Nanobody variants against a bacterial MIP18 family-like protein

The target was a bacterial MIP18 family-like domain-containing protein, possibly one domain of a longer chain. The modelled site combined a loop near its N-terminus with helix and loop residues near its C-terminus.

Target sequence: MSTFVTEELVYDALRTVLDPELGINIIDLGLVYVVTIGDDGRIGVTMTLTTPGCPMHASFSDDIEQTLWTSIPGLTGVDINLVWEPRWSPSMISNEGLAELGLI

Starting nanobody: EVQLVESGGGVVQPGGSLRLSCAASGFAKLNSVQYWYRQAAGIERELIARILVSGSPYYVDSVKGRFTISRDNSENTMYLQMNSLRAEDTGLYYCAKLRLIDEFYLEHIWGQGTLVTVSS

The predicted pose of the binder on its target:
């Protein structure tokens, strides 16, 4: 029986992480660009932030790492890769996110 | 365009209470995420509370348990009930909402602020 890391588990964990100002989870905000899962249970998350120069981005990255470690059994490593291209824009917000923000 | 007008600020003793209101003018409705920020002298504005369209609230730790954000959509008004006020709560209190401009920009629309002074 496999209890291995899956994309579904990773996305479910990431949906519990909220952007501190907007209050919407980072998946619905469109901040997560790529999730990779290695054969050994190591995951990579390539993502961005709504404000690239924000001094709080290191703290936020640590919060995401901790959430993944505590939510997903069987992890052997977590790599958070913050990128600035493509730049995030409001067009990346899901319909669910837009509704909760009242923008549709 | 949309204007937000705060009211309810004043001078109060430590331990006292105030209720702030934020009303939208014009054709604007308070049917989006809404915020309370505060600004003490010489400090940048800080988020203190937020309420989502669903009504789900958020509070920063320094006000959690003392402040309550709420919204009355029938009166197009958001409120901040502030209890157990402390000297460090002194500052200008701003309400804000989000606006999407031309599908490319999120921006805050700010009120002009209402002053809260907590002093004995």
């Amino acid at each position: 029986m496999s209890t291995f890391v899956t994309e579904e588990l990773v996305y479910d964990a990431l949906r519990t992480v909220l952007d501190p100002e907007l209050g919407i989870n980072i998946i619905d905000l469109g901040l997560v660009y790529v999730v990779t899962i290695g054969d050994d249970g190591r995951i990579g998350v390539t993502m961005t932030l709504t404000t690239p120069g924000c001094p709080m981005h290191a703290s936020f990255s640590d919060d995401i790492e901790q959430t993944l470690w505590t939510s997903i059994p069987g992890l052997t490593g977590v790599d958070i890769n913050l990128v600035w291209e493509p730049r995030w824009s409001p067009s990346m917000i899901s319909n669910e996110g837009l509704a909760e923000l009242g923008l549709i | 365009e949309v204007q937000l007008v705060e009211s309810g600020g004043g001078v109060v003793q430590p331990g006292g209470s105030l209720r702030l209101s934020c009303a939208a003018s014009g054709f604007a409705k308070l049917n989006s995420v809404q915020y309370w920020y505060r600004q003490a002298a010489g400090i940048e504005r800080e988020l203190i509370a937020r309420i989502l369209v669903s009504g789900s609230p958020y509070y920063v730790d320094s006000v959690k348990g003392r402040f309550t954000i709420s919204r009355d959509n029938s009166e197009n008004t958001m409120y901040l009930q502030m209890n157990s006020l402390r000297a460090e709560d002194t500052g200008l209190y701003y309400c804000a909402k989000l606006r999407l401009i031309d599908e490319f920009y999120l921006e805050h629309i700010w009120g002009q602020g209402t002053l809260v002074t907590v002093s004995s």

Structures were predicted and binding was judged from their computed interfaces, with nothing measured. Numbering is sequential along each chain and follows no antibody scheme. Each candidate was made from the working design, the best so far, and its substitutions were kept only where stated.

Leu106→Lys, in the binder's CDR3, scored below the starting design. Leucine had rested against target Pro90, whereas the lysine variant could not be placed reliably. A charged side chain probably suited the nonpolar proline ring poorly.

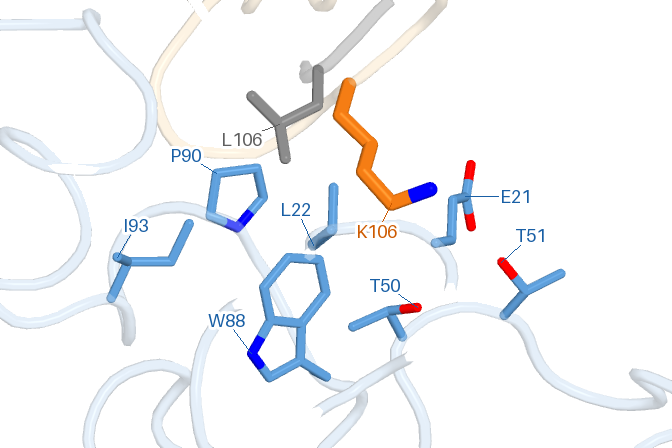
Leu106→Lys near target Leu22, Trp88 and Pro90, with the old side chain gray, the new one orange and target residues blue. Dashes in these pictures mark polar contacts in a single prediction; the discussion ignores those that don't recur across predictions.

With Ser54→Thr in CDR2, computed binding went down. Serine had hydrogen-bonded to target Glu100. Threonine keeps the hydroxyl but adds a methyl group that may have hindered this bond, although the variant's pose was too uncertain to tell.

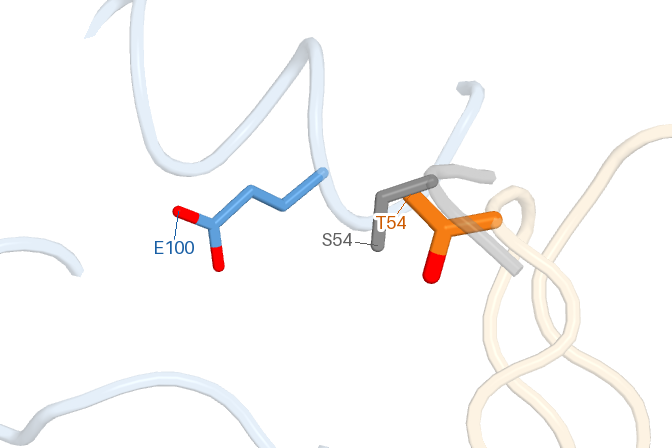
Ser54→Thr beside target Glu100.

Leu106→Asp made a far poorer predicted binder. No dependable pose emerged once the leucine against target Pro90 was replaced. Aspartate is short and costly to remove from water, so the result again suggested that charge was unwelcome here.

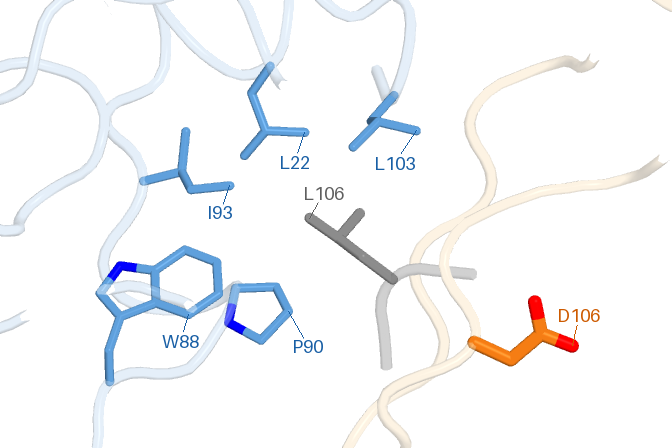
Leu106→Asp laid onto the earlier design's pose, near target Trp88, Pro90 and Leu103.

Val33→Ile in CDR1 weakened the modelled interaction. Valine had lain against target Leu101, with a hydrogen bond joining their backbones. The variant's placement was unresolved, but such a close approach may have left no room for another carbon.

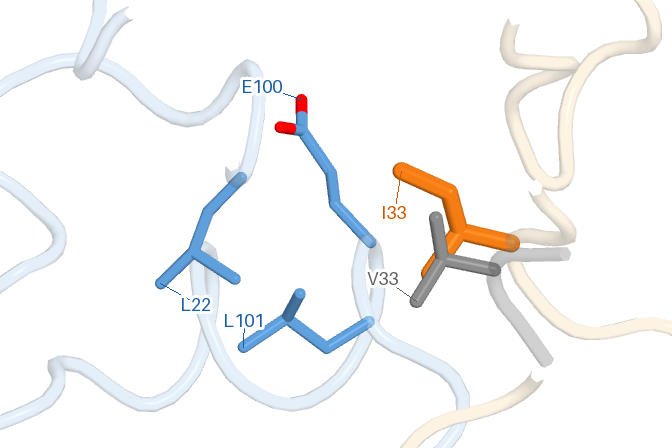
Val33→Ile with target Leu22, Glu100 and Leu101.

Leu106→Ile scored about level with the working design. Isoleucine kept the contact with target Pro90 and added target Leu103, while binder Ser32 lost its packing against target Gly102. Beside the lysine and aspartate results, this suggested that nonpolar character mattered more than exact shape.

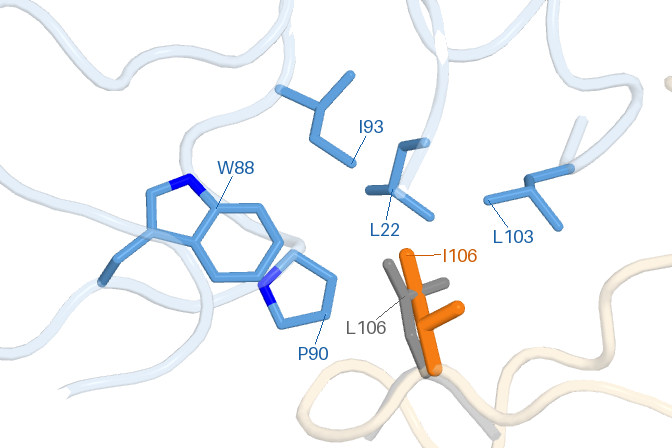
Leu106→Ile with target Trp88, Pro90 and Leu103.

Lys29→Asn in CDR1 and Tyr58→Phe in CDR2 together raised computed binding, and both entered the working design. Neither old residue had held a consistent target contact. Asn29 hydrogen-bonded to the backbone of target Gly102, a natural role for an amide, and Phe58, lacking tyrosine's hydroxyl, grazed target Pro20. The gain could not be assigned to either alone.

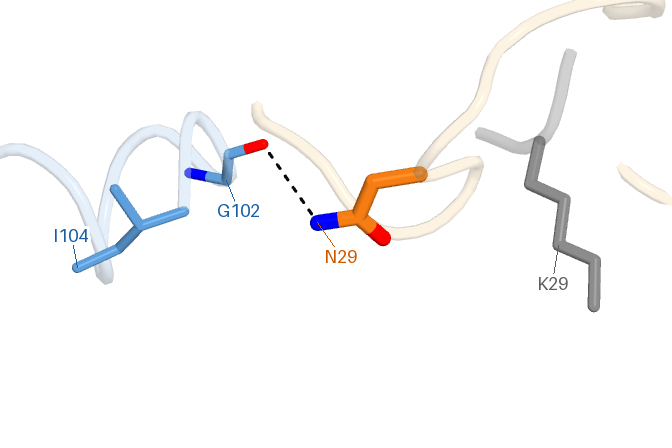
Lys29→Asn near target Gly102 and Ile104, with the old binder laid onto the new pose.

The candidate combining Ser32→Tyr in CDR1 with Leu52→Asn in CDR2 scored below the new working design. Serine's packing against target Gly102 dwindled to a light touch. Leucine had covered target Ile24 and Glu100, but the polar asparagine only brushed Glu100.

Elsewhere, binder Tyr37 and Arg50 gained hydrogen bonds to the backbones of target Glu21 and Leu22, respectively, and Arg50 traded its packing against target Gly23 for a salt bridge with target Glu100. Binder Asn29 and Val33 lost their bonds to the target backbone. The new polar contacts apparently did not repay the losses.

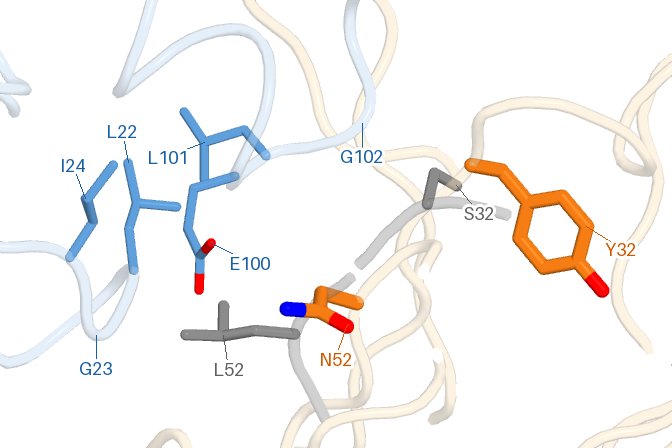
Leu52→Asn and Ser32→Tyr with target Ile24, Glu100 and Gly102.

Computed binding fell with Asn31→Ser in CDR1. Both residues made only marginal contact with target Gly102, which explained little. The effect may have been indirect, since binder Asn29 lost its hydrogen bond to that glycine, although binder Phe58 gained contact with target Leu18.

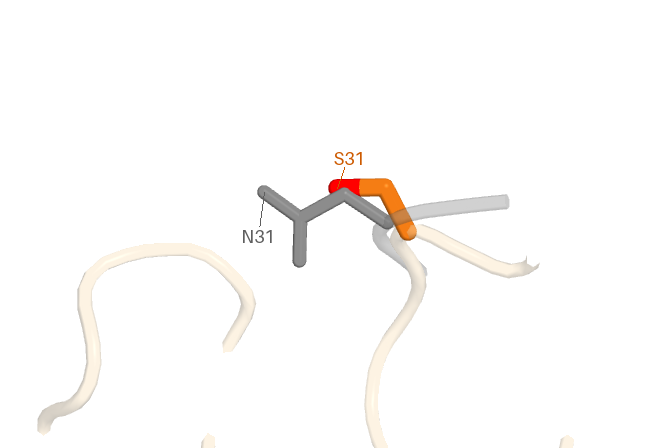
Asn31→Ser, with no target residue near enough to be drawn.

Tyr35→Val in CDR1, paired with Leu98→Met in CDR3, made the modelled interaction much weaker. Tyrosine had hydrogen-bonded to the backbone of target Leu22, and leucine had nestled against target Leu22 and Leu101. The variant had no trustworthy pose. Valine's side chain cannot make that bond and methionine is more flexible than leucine, so either could have contributed.

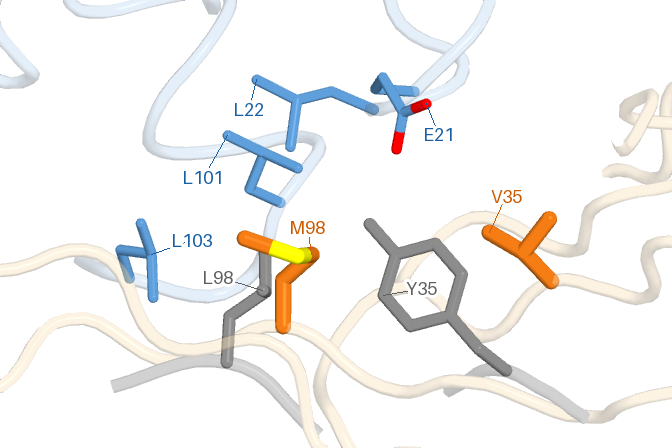
Leu98→Met and Tyr35→Val with target Glu21, Leu22 and Leu101.

Arg50→Gly in CDR2 gave a better predicted binder and was carried forward. Arginine had hydrogen-bonded to the backbones of target Pro20 and Glu21 and lain across target Leu22 and Gly23. Glycine made no lasting contact, but binder Phe58 now settled against target Leu22 and Gly23, and binder Leu52 also reached Gly23. Removing the long, charged side chain probably let these nonpolar neighbours close onto the loop. The gain came even though binder Asn29 lost its bond to target Gly102.

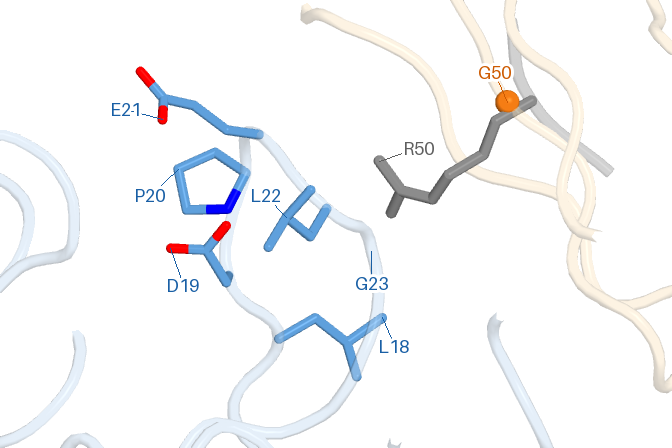
Arg50→Gly beside target residues Leu18 to Gly23.

Ser32→Asp scored below this working design. Aspartate sat against target Gly102 just as serine had, so the contacts did not explain the drop. Partly burying an unpaired charge was one possible cost.

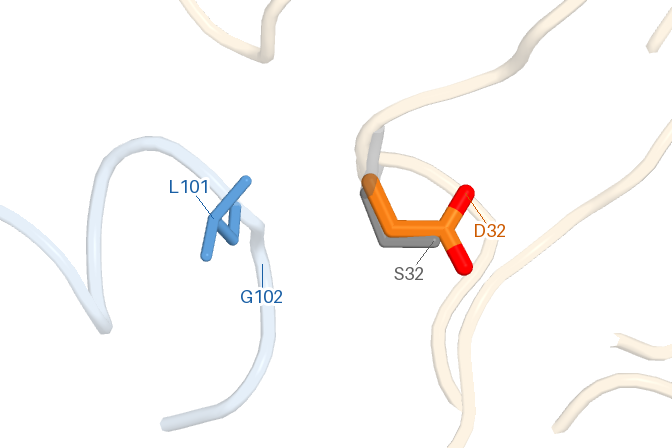
Ser32→Asp with target Leu101 and Gly102.

Ser32→Tyr, on its own, lowered computed binding. Where serine had fitted against target Gly102, tyrosine merely skimmed it and target Leu101, and a hydrogen bond from the backbone of binder Val53 to target Glu100 disappeared. The ring may have been too bulky for this position.

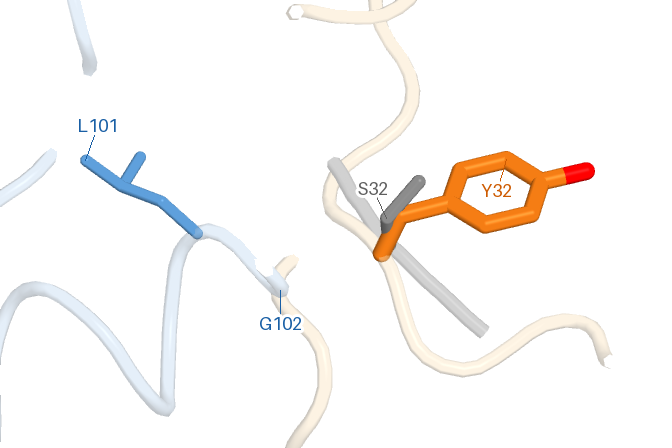
Ser32→Tyr with target Leu101 and Gly102.

After Tyr105→Leu in CDR3, the modelled interaction was essentially unchanged. Either side chain only just reached target Pro90, suggesting a peripheral position. Binder Leu98 gained contact with target Leu22 without evident benefit.

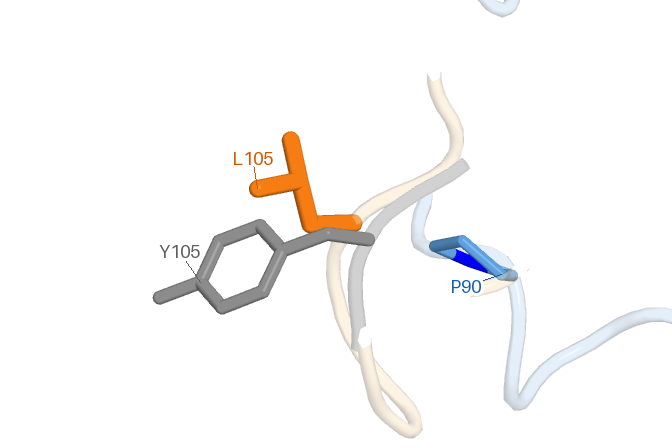
Tyr105→Leu beside target Pro90.

Pairing Ser32→Tyr with Glu103→Thr in CDR3 produced a poorer predicted binder. Tyrosine again loosened the contact with target Gly102, while binder position 103 stayed at the fringe of target Pro90 and Ser91. Binder Leu98 gained contacts with target Leu22 and Leu101, but binder Val33 and Val53 each lost a backbone hydrogen bond, and binder Leu52 left target Gly23. Tyrosine alone had already been unfavorable, and threonine's share remained unclear.

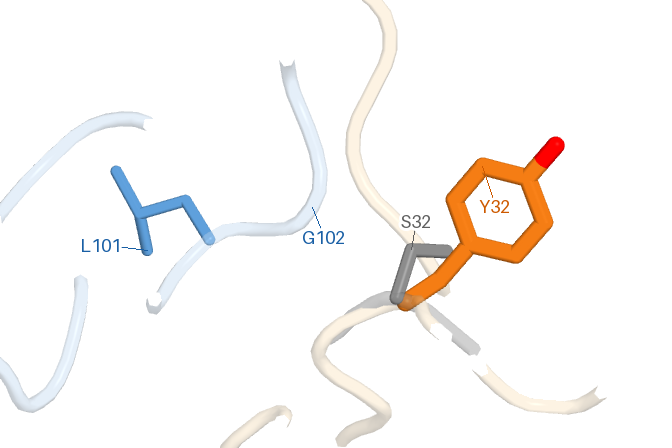
Ser32→Tyr in the paired candidate, near target Leu101 and Gly102.

Ser32→Lys with Phe58→Trp scored below the working design. Lysine kept the contact with target Gly102 and added a hydrogen bond to the backbone of target Ile104. Tryptophan covered target Leu22 and Gly23 as phenylalanine had. However, the backbone bond between binder Val33 and target Leu101 was lost, perhaps because one or both larger side chains shifted the fit.

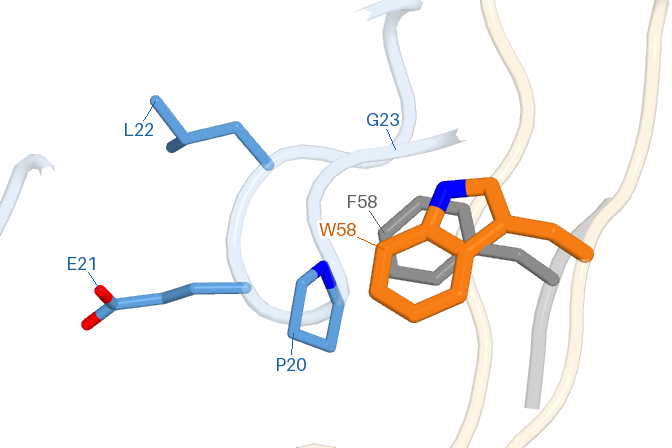
Phe58→Trp with target Pro20, Glu21, Leu22 and Gly23.

Ser54→Thr, repeated in the current working design, sent computed binding down. Serine had bonded to target Glu100 through both its backbone and its side chain, whereas threonine held no stable contact. Binder Leu52 also lost its packing against that glutamate and binder Val53 lost a hydrogen bond to it, though binder Asn29 regained its bond to target Gly102. The added methyl seemed to disturb how CDR2 wrapped around the glutamate.

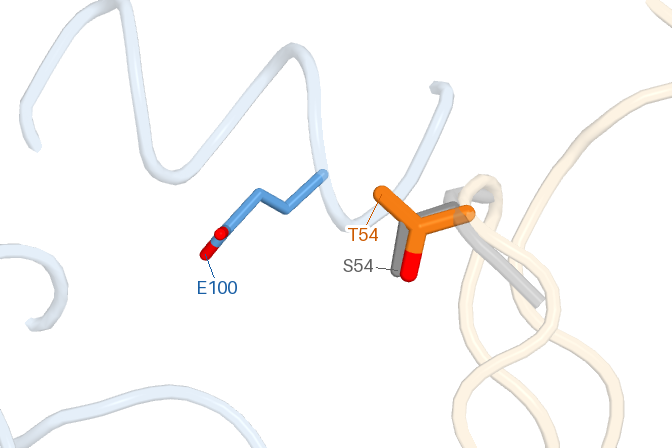
Ser54→Thr next to target Glu100.

Val33→Ile, also repeated, scored far below the working design. Valine's packing and backbone bond with target Leu101 gave way to a complex that could not be modelled with confidence. Crowding was again a plausible cause.

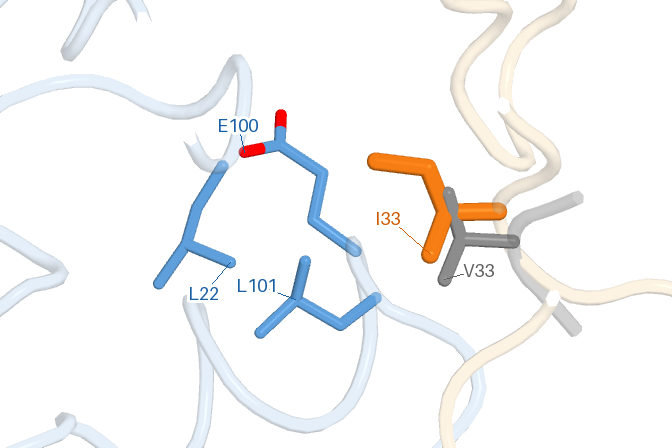
Val33→Ile near target Leu22, Glu100 and Leu101.

Val33→Ala strengthened the modelled interaction and joined the working design. Alanine preserved both the packing and the backbone bond with target Leu101, and binder Leu98 gained contact with target Leu22. Binder Val53 gave up one hydrogen bond to target Glu100 but kept the one between their backbones. The order of alanine over valine over isoleucine suggested a tight space best filled by a small side chain.

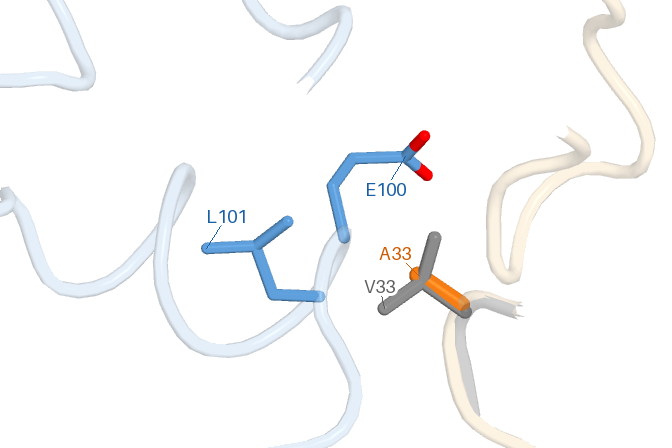
Val33→Ala with target Glu100 and Leu101.

With Val53→Ala in CDR2, computed binding went down. Alanine retained valine's backbone bond and packing with target Glu100, and binder Leu98 even gained contact with target Leu101. The contacts therefore left this decline unexplained.

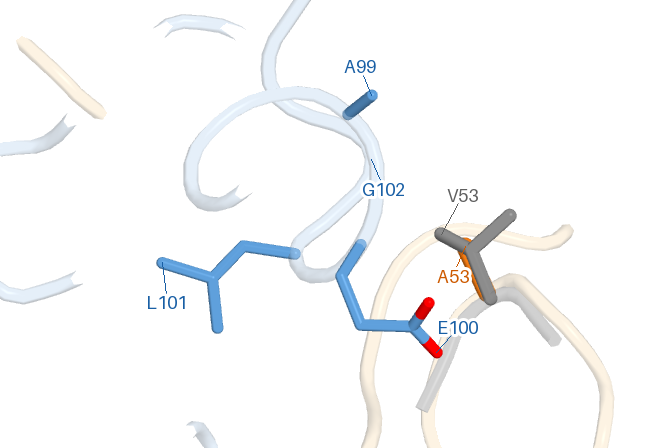
Val53→Ala with target Ala99, Glu100, Leu101 and Gly102.

The best design overall carried Lys29→Asn, Val33→Ala, Arg50→Gly and Tyr58→Phe. It was a far better predicted binder than the start, and its interface was modelled with moderate confidence.

Final nanobody: EVQLVESGGGVVQPGGSLRLSCAASGFANLNSAQYWYRQAAGIERELIAGILVSGSPFYVDSVKGRFTISRDNSENTMYLQMNSLRAEDTGLYYCAKLRLIDEFYLEHIWGQGTLVTVSS

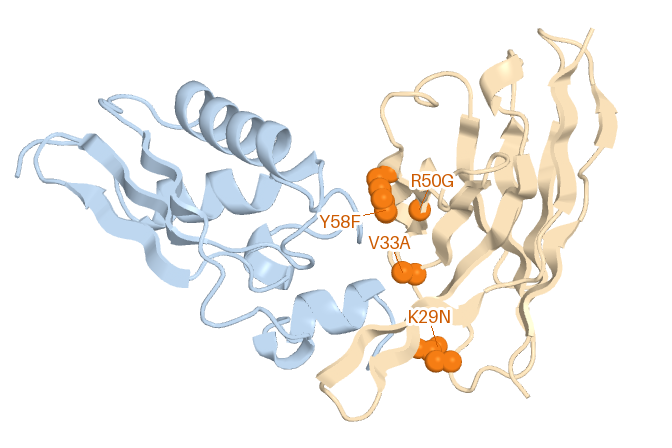
The whole final complex, with the target pale blue, the binder pale orange and side chains that differ from the start as orange spheres.

Against target Glu100, Leu101 and Gly102, the predictions favored a close approach with backbone hydrogen bonds and mostly small side chains. In the binder, that meant alanine at 33, serine at 32 and serine at 54, with valine preferred to alanine at 53. Binder Asn29 bonded to target Gly102 in the final model, though its benefit was never isolated, and asparagine did better than serine at 31.

Over target Leu22, Gly23 and Ile24, the predictions favored nonpolar cover from binder Leu52, Phe58 and Leu98, with glycine at 50 apparently leaving room and Tyr35 bonding to the loop's backbone. Binder Leu100 covered target Pro90 and Leu103. Binder position 106, which began against target Pro90 and ended against target Leu22, did best with leucine or isoleucine. The changes to avoid, by these predictions, were charge at 106, extra bulk at 33 or 54, aspartate or tyrosine at 32, and replacing Tyr35 and Leu98 together.